Q: What chemical problem does this site on a Pseudomonadota response regulator pose?

A: A binder must cover a largely hydrophobic helical face and an adjoining loop while accommodating nearby charges and exposed backbone groups. Every structure and binding effect discussed here is computed, not measured.

Q: The target sequence is: MTTGEAARMLGVGLNTVKRWINRGDLRGVCTPGGHWRISKEDLYAFMRGKGLPIPGRDKTTPVRMLIVDDDPFVCTLLRAVLEQADFPSETQCVHDGYTGLMRIGAWRPDVLVLDILMPGINGLEVLNRIRADPDLDDMAIVVITAIFDRSDVVQAARSAGVAAILPKPVEARRLLDIIGACMALPVPFPDEERGALQR

The starting minibinder, the first working design, is: MEEEVKRIVESMMADILNKEPLKYKKEDLISIAEEVLEEEEDEEDRELLRRYLDQLKETDDPFTILDVMHEIYKYLERKRRLRRRQ

Modelled complex:
Amino acid sequence: MTTGEAARMLGVGLNTVKRWINRGDLRGVCTPGGHWRISKEDLYAFMRGKGLPIPGRDKTTPVRMLIVDDDPFVCTLLRAVLEQADFPSETQCVHDGYTGLMRIGAWRPDVLVLDILMPGINGLEVLNRIRADPDLDDMAIVVITAIFDRSDVVQAARSAGVAAILPKPVEARRLLDIIGACMALPVPFPDEERGALQR
Amino acid sequence: MEEEVKRIVESMMADILNKEPLKYKKEDLISIAEEVLEEEEDEEDRELLRRYLDQLKETDDPFTILDVMHEIYKYLERKRRLRRRQ
Repeated sequence: MTTGEAARMLGVGLNTVKRWINRGDLRGVCTPGGHWRISKEDLYAFMRGKGLPIPGRDKTTPVRMLIVDDDPFVCTLLRAVLEQADFPSETQCVHDGYTGLMRIGAWRPDVLVLDILMPGINGLEVLNRIRADPDLDDMAIVVITAIFDRSDVVQAARSAGVAAILPKPVEARRLLDIIGACMALPVPFPDEERGALQR
Repeated sequence: MEEEVKRIVESMMADILNKEPLKYKKEDLISIAEEVLEEEEDEEDRELLRRYLDQLKETDDPFTILDVMHEIYKYLERKRRLRRRQ
């Protein structure tokens, strides 16, 4: 495919795709005419490496979303946010890391929304246990934290390969956009003309 | 002030759960946050409240507005607890 086709599929500008190729983040082959070509296989590998969804997921399958946060108000608010999703979904909430791990194993959510600063078994320990289980590699993890500038906690979460790390207070549209992108759902890829439309 | 913010947060949550528009105007919520900031003397806490105020001014999303007001309520509750220990 061309860089233009890849840009449309990824919802980004053409120059963004060219920057990724030039940095080596996205593999491309330059033709004798000076045009880039990207295989579907290399694009899908890039998308998987970034936590981006592959187009073509079945839209009728409900997305299972588990919220793990010790604050019942936050859980109520996040549940209300997630129920506004434009796609079929099921949302459950639990209030501690131990119950969270048990529910992850039993219910097998597609998306985990996790507060890493909980009492008891903390969110970093939850992340470590999830990543020790390869059967959970397909679960998207969105971390939410009040301590966004604590570099050691944020770096540990990034090392666990989470889809995103968001500060509290959580912006609802941002959370829904991330989840939709992770699940290859009808949430559009952002494009440059529409980048300001998401408030 | 704490009890006023608590009632606002509870009313806003009810509006959201009933899928109704928020009854409070953002300008009134901003005024309340500014009043809380004006009364705070500790510079670290003032900086925290400035971030909440900036977030409140920058968003039109009712869930974010409610989450910010809830954080302000938690701040006021924490300050009340600290005063009781002294």

How do they meet?

A: Binder helices 1 and 4 cover target F73 and L77, while helices 3 and 4 meet the loop around target P169. Binder K74 forms a salt bridge with target D71.

Q: The first variant changes the binder from V to A at position 9 and V to I at position 68, which touch target F73 and P169 respectively. Is it a better binder?

A: Yes, it is predicted to be, and it becomes the working design. Both contacts persist, though binder D61 loses a hydrogen bond to the target A172 backbone. The larger isoleucine may fit the proline better, but either substitution could be responsible.

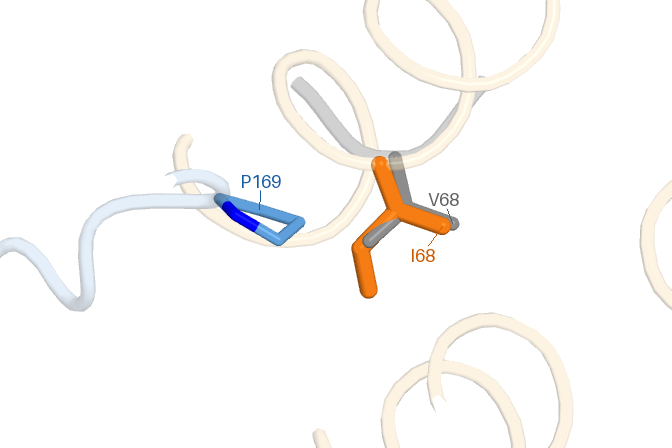
V to I at position 68 beside target P169, with the old side chain gray, the new one orange and target residues blue. Here and below, any dashes link polar atoms that lie close in one sampled model; the text goes by what most predictions agree on, which may be fewer bonds.

Q: Take Y to F at position 52 with D to R at position 61. Y52 has no steady target contact, and loop residue D61 grazes target A172. Is that positive, negative or null for affinity?

A: Strongly negative, by prediction. Neither new residue holds a steady contact, and the binder sits differently. The local contacts do not explain the shift.

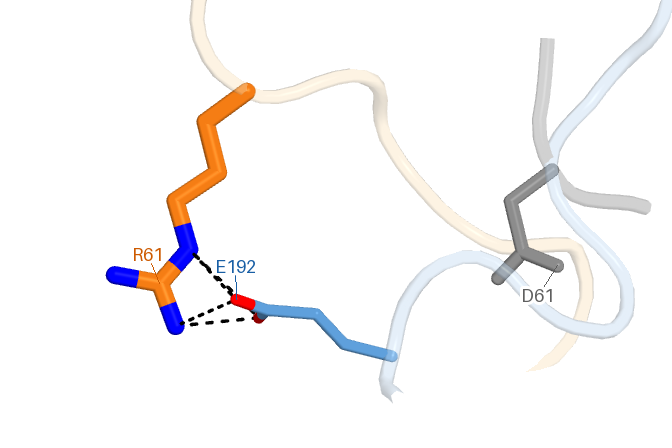
D to R at position 61 with target E192, the old binder laid onto the new pose.

Q: In helix 1, L17 rests against target T76. Does L to S at position 17 hurt binding?

A: Yes, it is expected to. Serine loses the contact, probably because it is too short and polar. A new hydrogen bond from binder T64 to the target A172 backbone does not compensate.

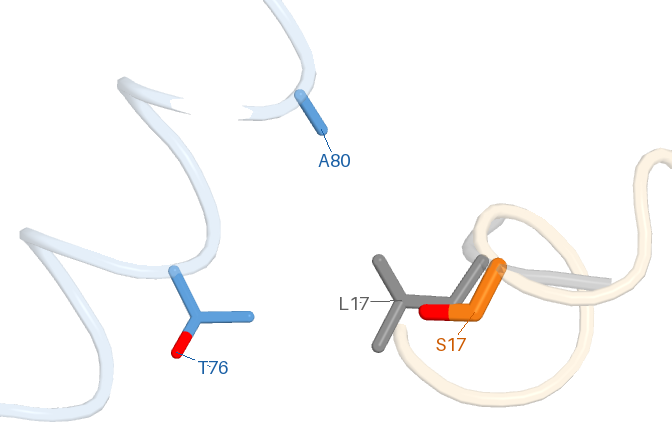
L to S at position 17, with target T76 and A80.

Q: Binder E10 brushes target F73, and L17 still meets T76. Is complex formation favoured by E to R at position 10 with L to K at position 17?

A: Disfavoured, in the model. Arginine has no steady contact and lysine only skims T76. Lost hydrophobic packing could again matter, though both substitutions may contribute.

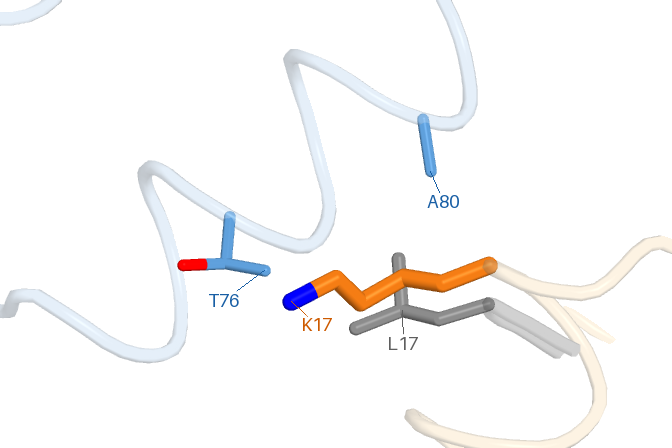
L to K at position 17, with target T76 and A80.

Q: Does L to I at position 17, against that threonine, make a better binder alongside E to N at position 71, where helix 4 grazes target K168?

A: No, predicted binding is about the same, so the working design stands. Isoleucine lightly touches T76, asparagine brushes target P169, and binder D61 regains its hydrogen bond. A similar hydrophobe seems tolerable at 17, at least in this combination.

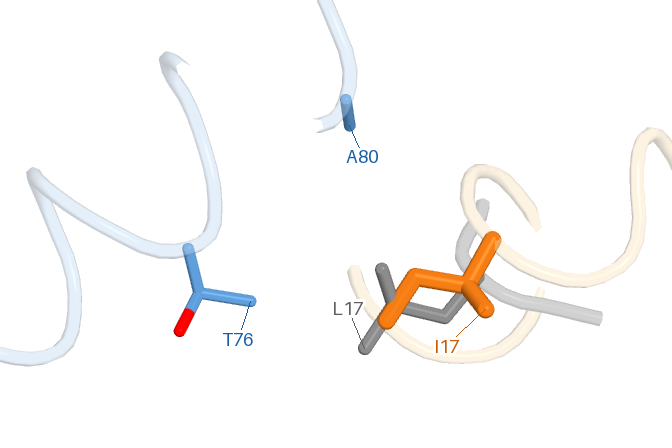
L to I at position 17, with target T76 and A80.

Q: Binder M13 spans target F73, T76 and L77. How does M to L at position 13 rate for affinity?

A: Negative, most likely. Leucine keeps F73 and T76 but misses L77, which suggests that methionine's flexible reach matters.

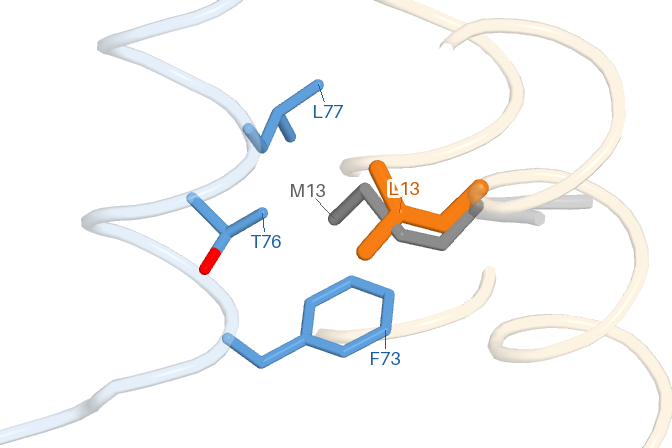
M to L at position 13, with target F73, T76 and L77.

Q: Does E to I at position 10, at the fringe of target F73, hurt binding?

A: Yes, the prediction is weaker binding. Isoleucine makes the same glancing contact, so the contacts offer no explanation.

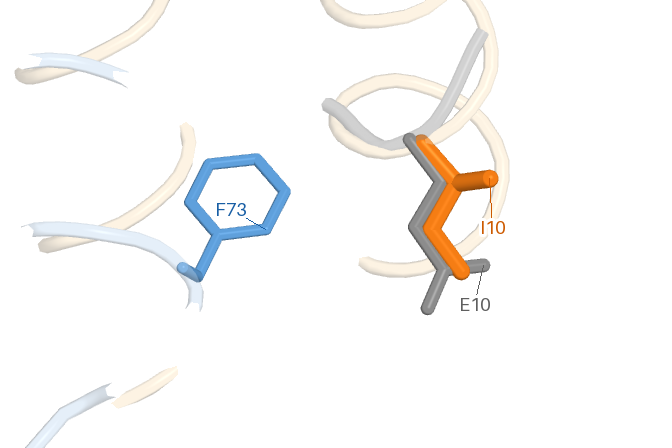
E to I at position 10, beside target F73.

Q: In helix 4, D67 touches target L77 and P169 and hydrogen-bonds to the V170 backbone, while E71 grazes target K168. Do D to N at position 67 and E to K at position 71 favour the complex?

A: They are predicted to disfavour it. Asparagine keeps the packing without the hydrogen bond, lysine skims target A146, K168 and P169, and binder K74 loses its salt bridge. The lost polar contacts, or repulsion from K168, could explain this.

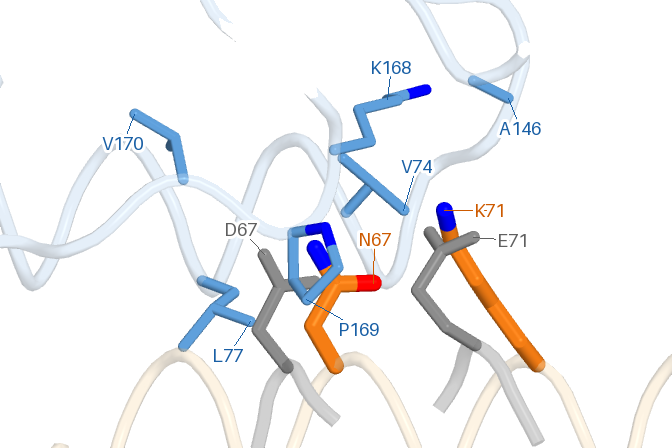
D to N at position 67 and E to K at position 71, near target L77, K168, P169 and V170.

Q: Does D to S at position 61, just touching target A172, make a better binder?

A: No, it is modelled as about the same and is not kept. Serine also brushes A172, so the charge seems dispensable.

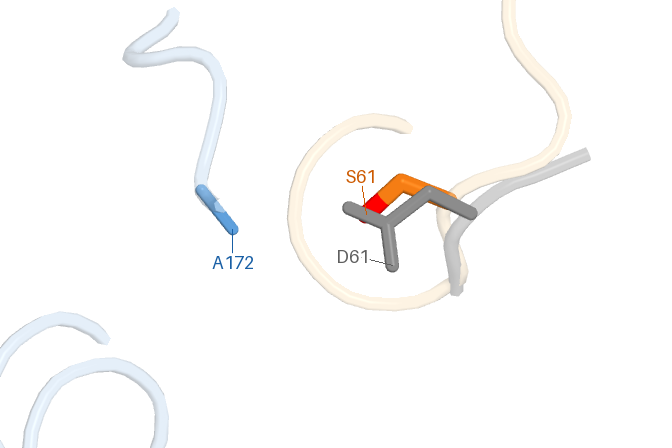
D to S at position 61, beside target A172.

Q: Binder A9 touches target F73, and F63 in helix 4 covers target L77, A80, V81, Q84 and A172. How do A to R at position 9 and F to V at position 63 rate for affinity?

A: Negative, by prediction. Arginine still meets F73, but valine loses A80 and Q84. It plausibly underfills the ring's space, though arginine may share the blame.

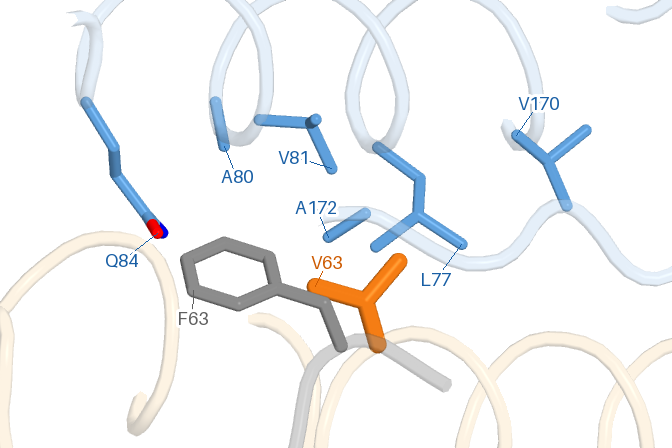
F to V at position 63, with target L77, A80, V81, Q84 and A172.

Q: In helix 4, H70 lies against target F73 and D71, hydrogen-bonding to the latter. Does H to Y at position 70 hurt binding?

A: No, it is predicted to help, and it joins the working design. Tyrosine keeps those interactions and reaches target V74. Its larger ring probably buries more hydrophobic surface while its hydroxyl suits the aspartate.

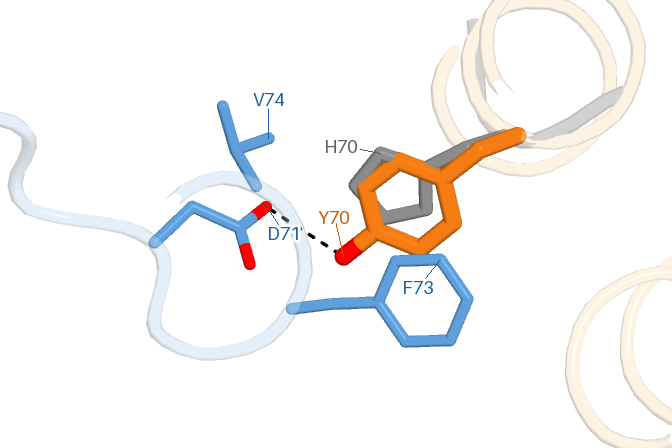
H to Y at position 70, with target D71, F73 and V74.

Q: Binder F63 covers the patch around target V81, and L66 touches target F73 and L77. Is the complex favoured by F to Y at position 63 with L to M at position 66?

A: Strongly disfavoured, in the model. Tyrosine hydrogen-bonds to target Q84 but loses A172, while methionine keeps leucine's partners. Binder A9 gains packing on F73, and binder E71 loses it on target K168. A hydroxyl may be costly in this hydrophobic patch, but its effect is not isolated.

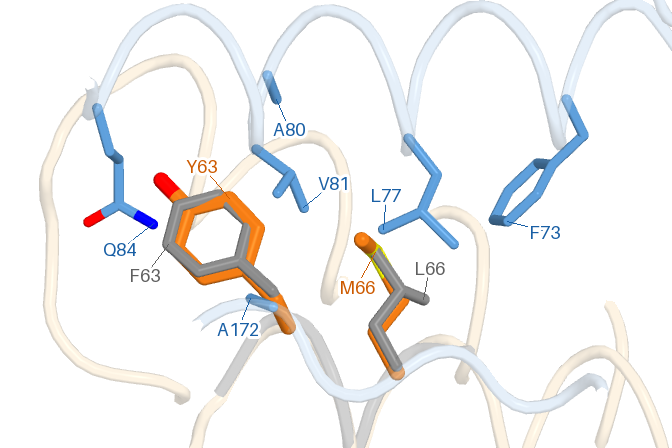
F to Y at position 63 and L to M at position 66, with target F73, L77, Q84 and A172.

Q: Binder M13 spans target F73, T76 and L77, and D67 bonds to the target V170 backbone. Do M to Q at position 13 and D to Q at position 67 make a better binder?

A: No, a worse one is predicted. Q67 keeps its bond and adds packing on V170. Q13 hydrogen-bonds to the F73 backbone but loses T76 and L77, while binder Y52 and E71 lose contacts with the target loop. Reduced hydrophobic coverage may outweigh the gains.

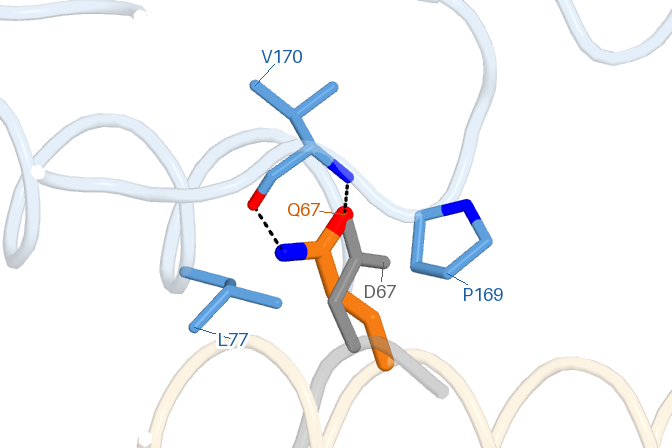
D to Q at position 67, with target L77, P169 and V170.

Q: How does D to H at position 67, amid target L77, P169 and V170, rate for affinity?

A: Strongly positive, by prediction, and it enters the working design. Histidine keeps the backbone hydrogen bond and adds packing on target K168 and V170. Binder Q55 gains hydrogen bonds to the target P169 backbone and to E171. A ring that both packs and hydrogen-bonds probably suits this partly hydrophobic spot better than a carboxylate.

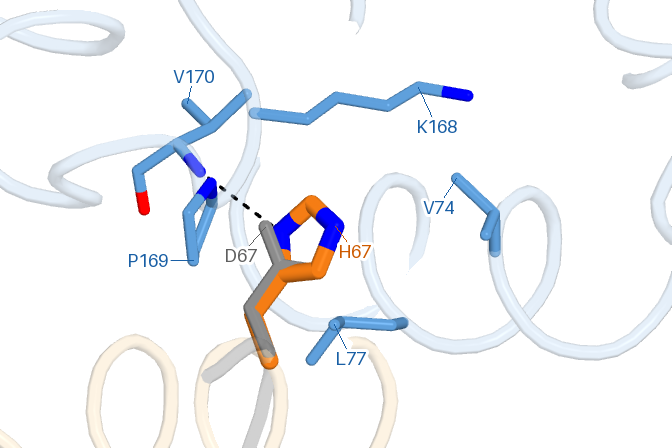
D to H at position 67, with target L77, K168, P169 and V170.

Q: Binder L66 touches target F73 and L77, and I68 touches target P169. Do L to Q at position 66 and I to V at position 68 hurt binding?

A: Yes, a large loss is predicted. Both keep their partners, though binder Q55 stops packing against target E171. Burying a polar amide and trimming the side chain on the proline could each contribute.

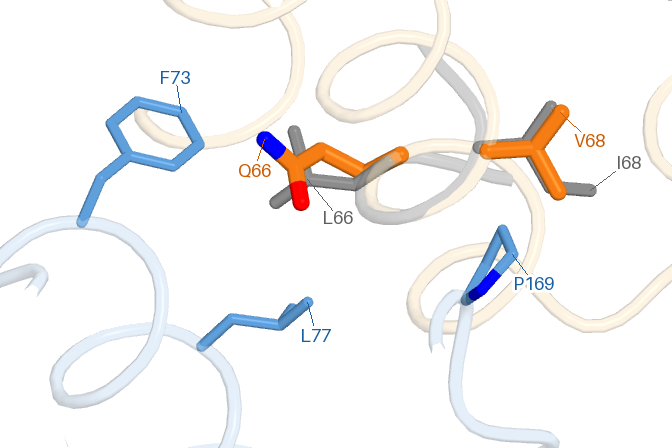
L to Q at position 66 and I to V at position 68, with target F73, L77 and P169.

Q: Is the complex favoured by D to G at position 61, on the edge of target A172?

A: Formation is expected to be essentially unaffected, and the working design stays. Glycine makes no steady contact, again suggesting that the aspartate contributes little.

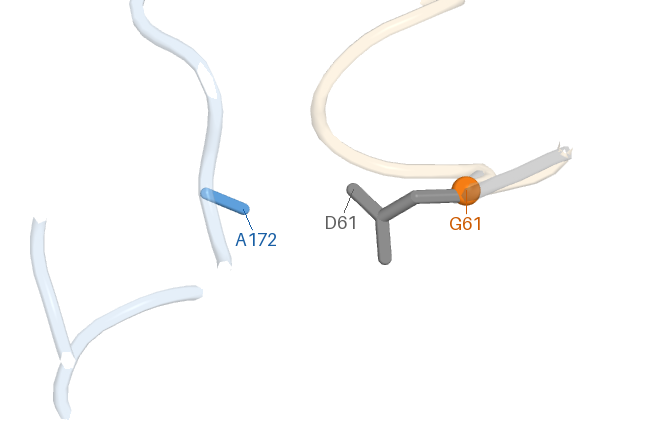
D to G at position 61, near target A172.

Q: Binder A9 now grazes target F73, while L66 rests on F73 and L77. Do A to L at position 9 and L to E at position 66 make a better binder?

A: No, a worse one, in the model. L9 has no steady contact, and E66 trades its hydrophobic partners for a salt bridge with target R199. Helix 1 contacts rearrange: binder I16 and L17 meet F73, while M13 loses T76 and L77. The charge probably suits this patch poorly, though L9 may also disturb it.

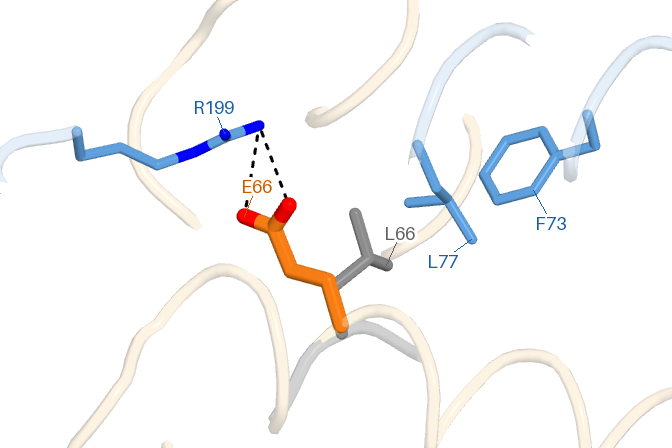
L to E at position 66, with target F73, L77 and R199.

Q: Which design is best overall?

A: The one carrying A9, H67, I68 and Y70, which has a confidently modelled interface and is predicted to bind far better than the start: MEEEVKRIAESMMADILNKEPLKYKKEDLISIAEEVLEEEEDEEDRELLRRYLDQLKETDDPFTILHIMYEIYKYLERKRRLRRRQ

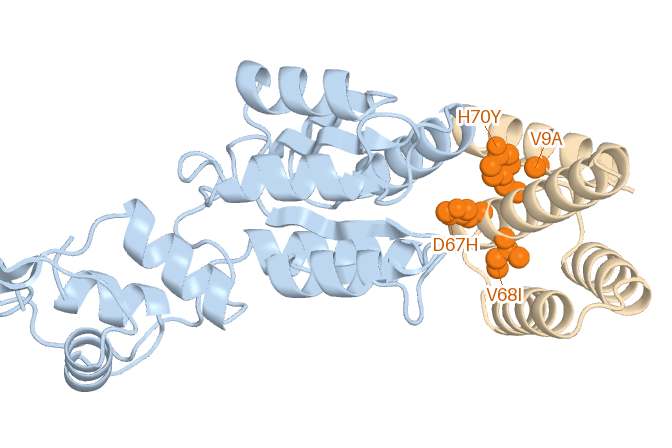
The final complex, with the target pale blue, the binder pale orange and side chains that differ from the start as orange spheres.

Q: What does this target want from a binder?

A: The predictions favour hydrophobic coverage of its helix: methionine at binder position 13, leucine or a similar residue at 17, phenylalanine at 63 and leucine at 66. They favour rings that also hydrogen-bond at 67 and 70, histidine for the target V170 backbone and tyrosine for target D71. Binder Q55 and I68 hold the loop at target P169, and binder K74 pairs with D71. Position 61 tolerates serine or glycine. They argue against shrinking the hydrophobic side chains at 17 and 63 or putting polar groups over the hydrophobic face, even for a new hydrogen bond or salt bridge, although much of that evidence comes from paired substitutions.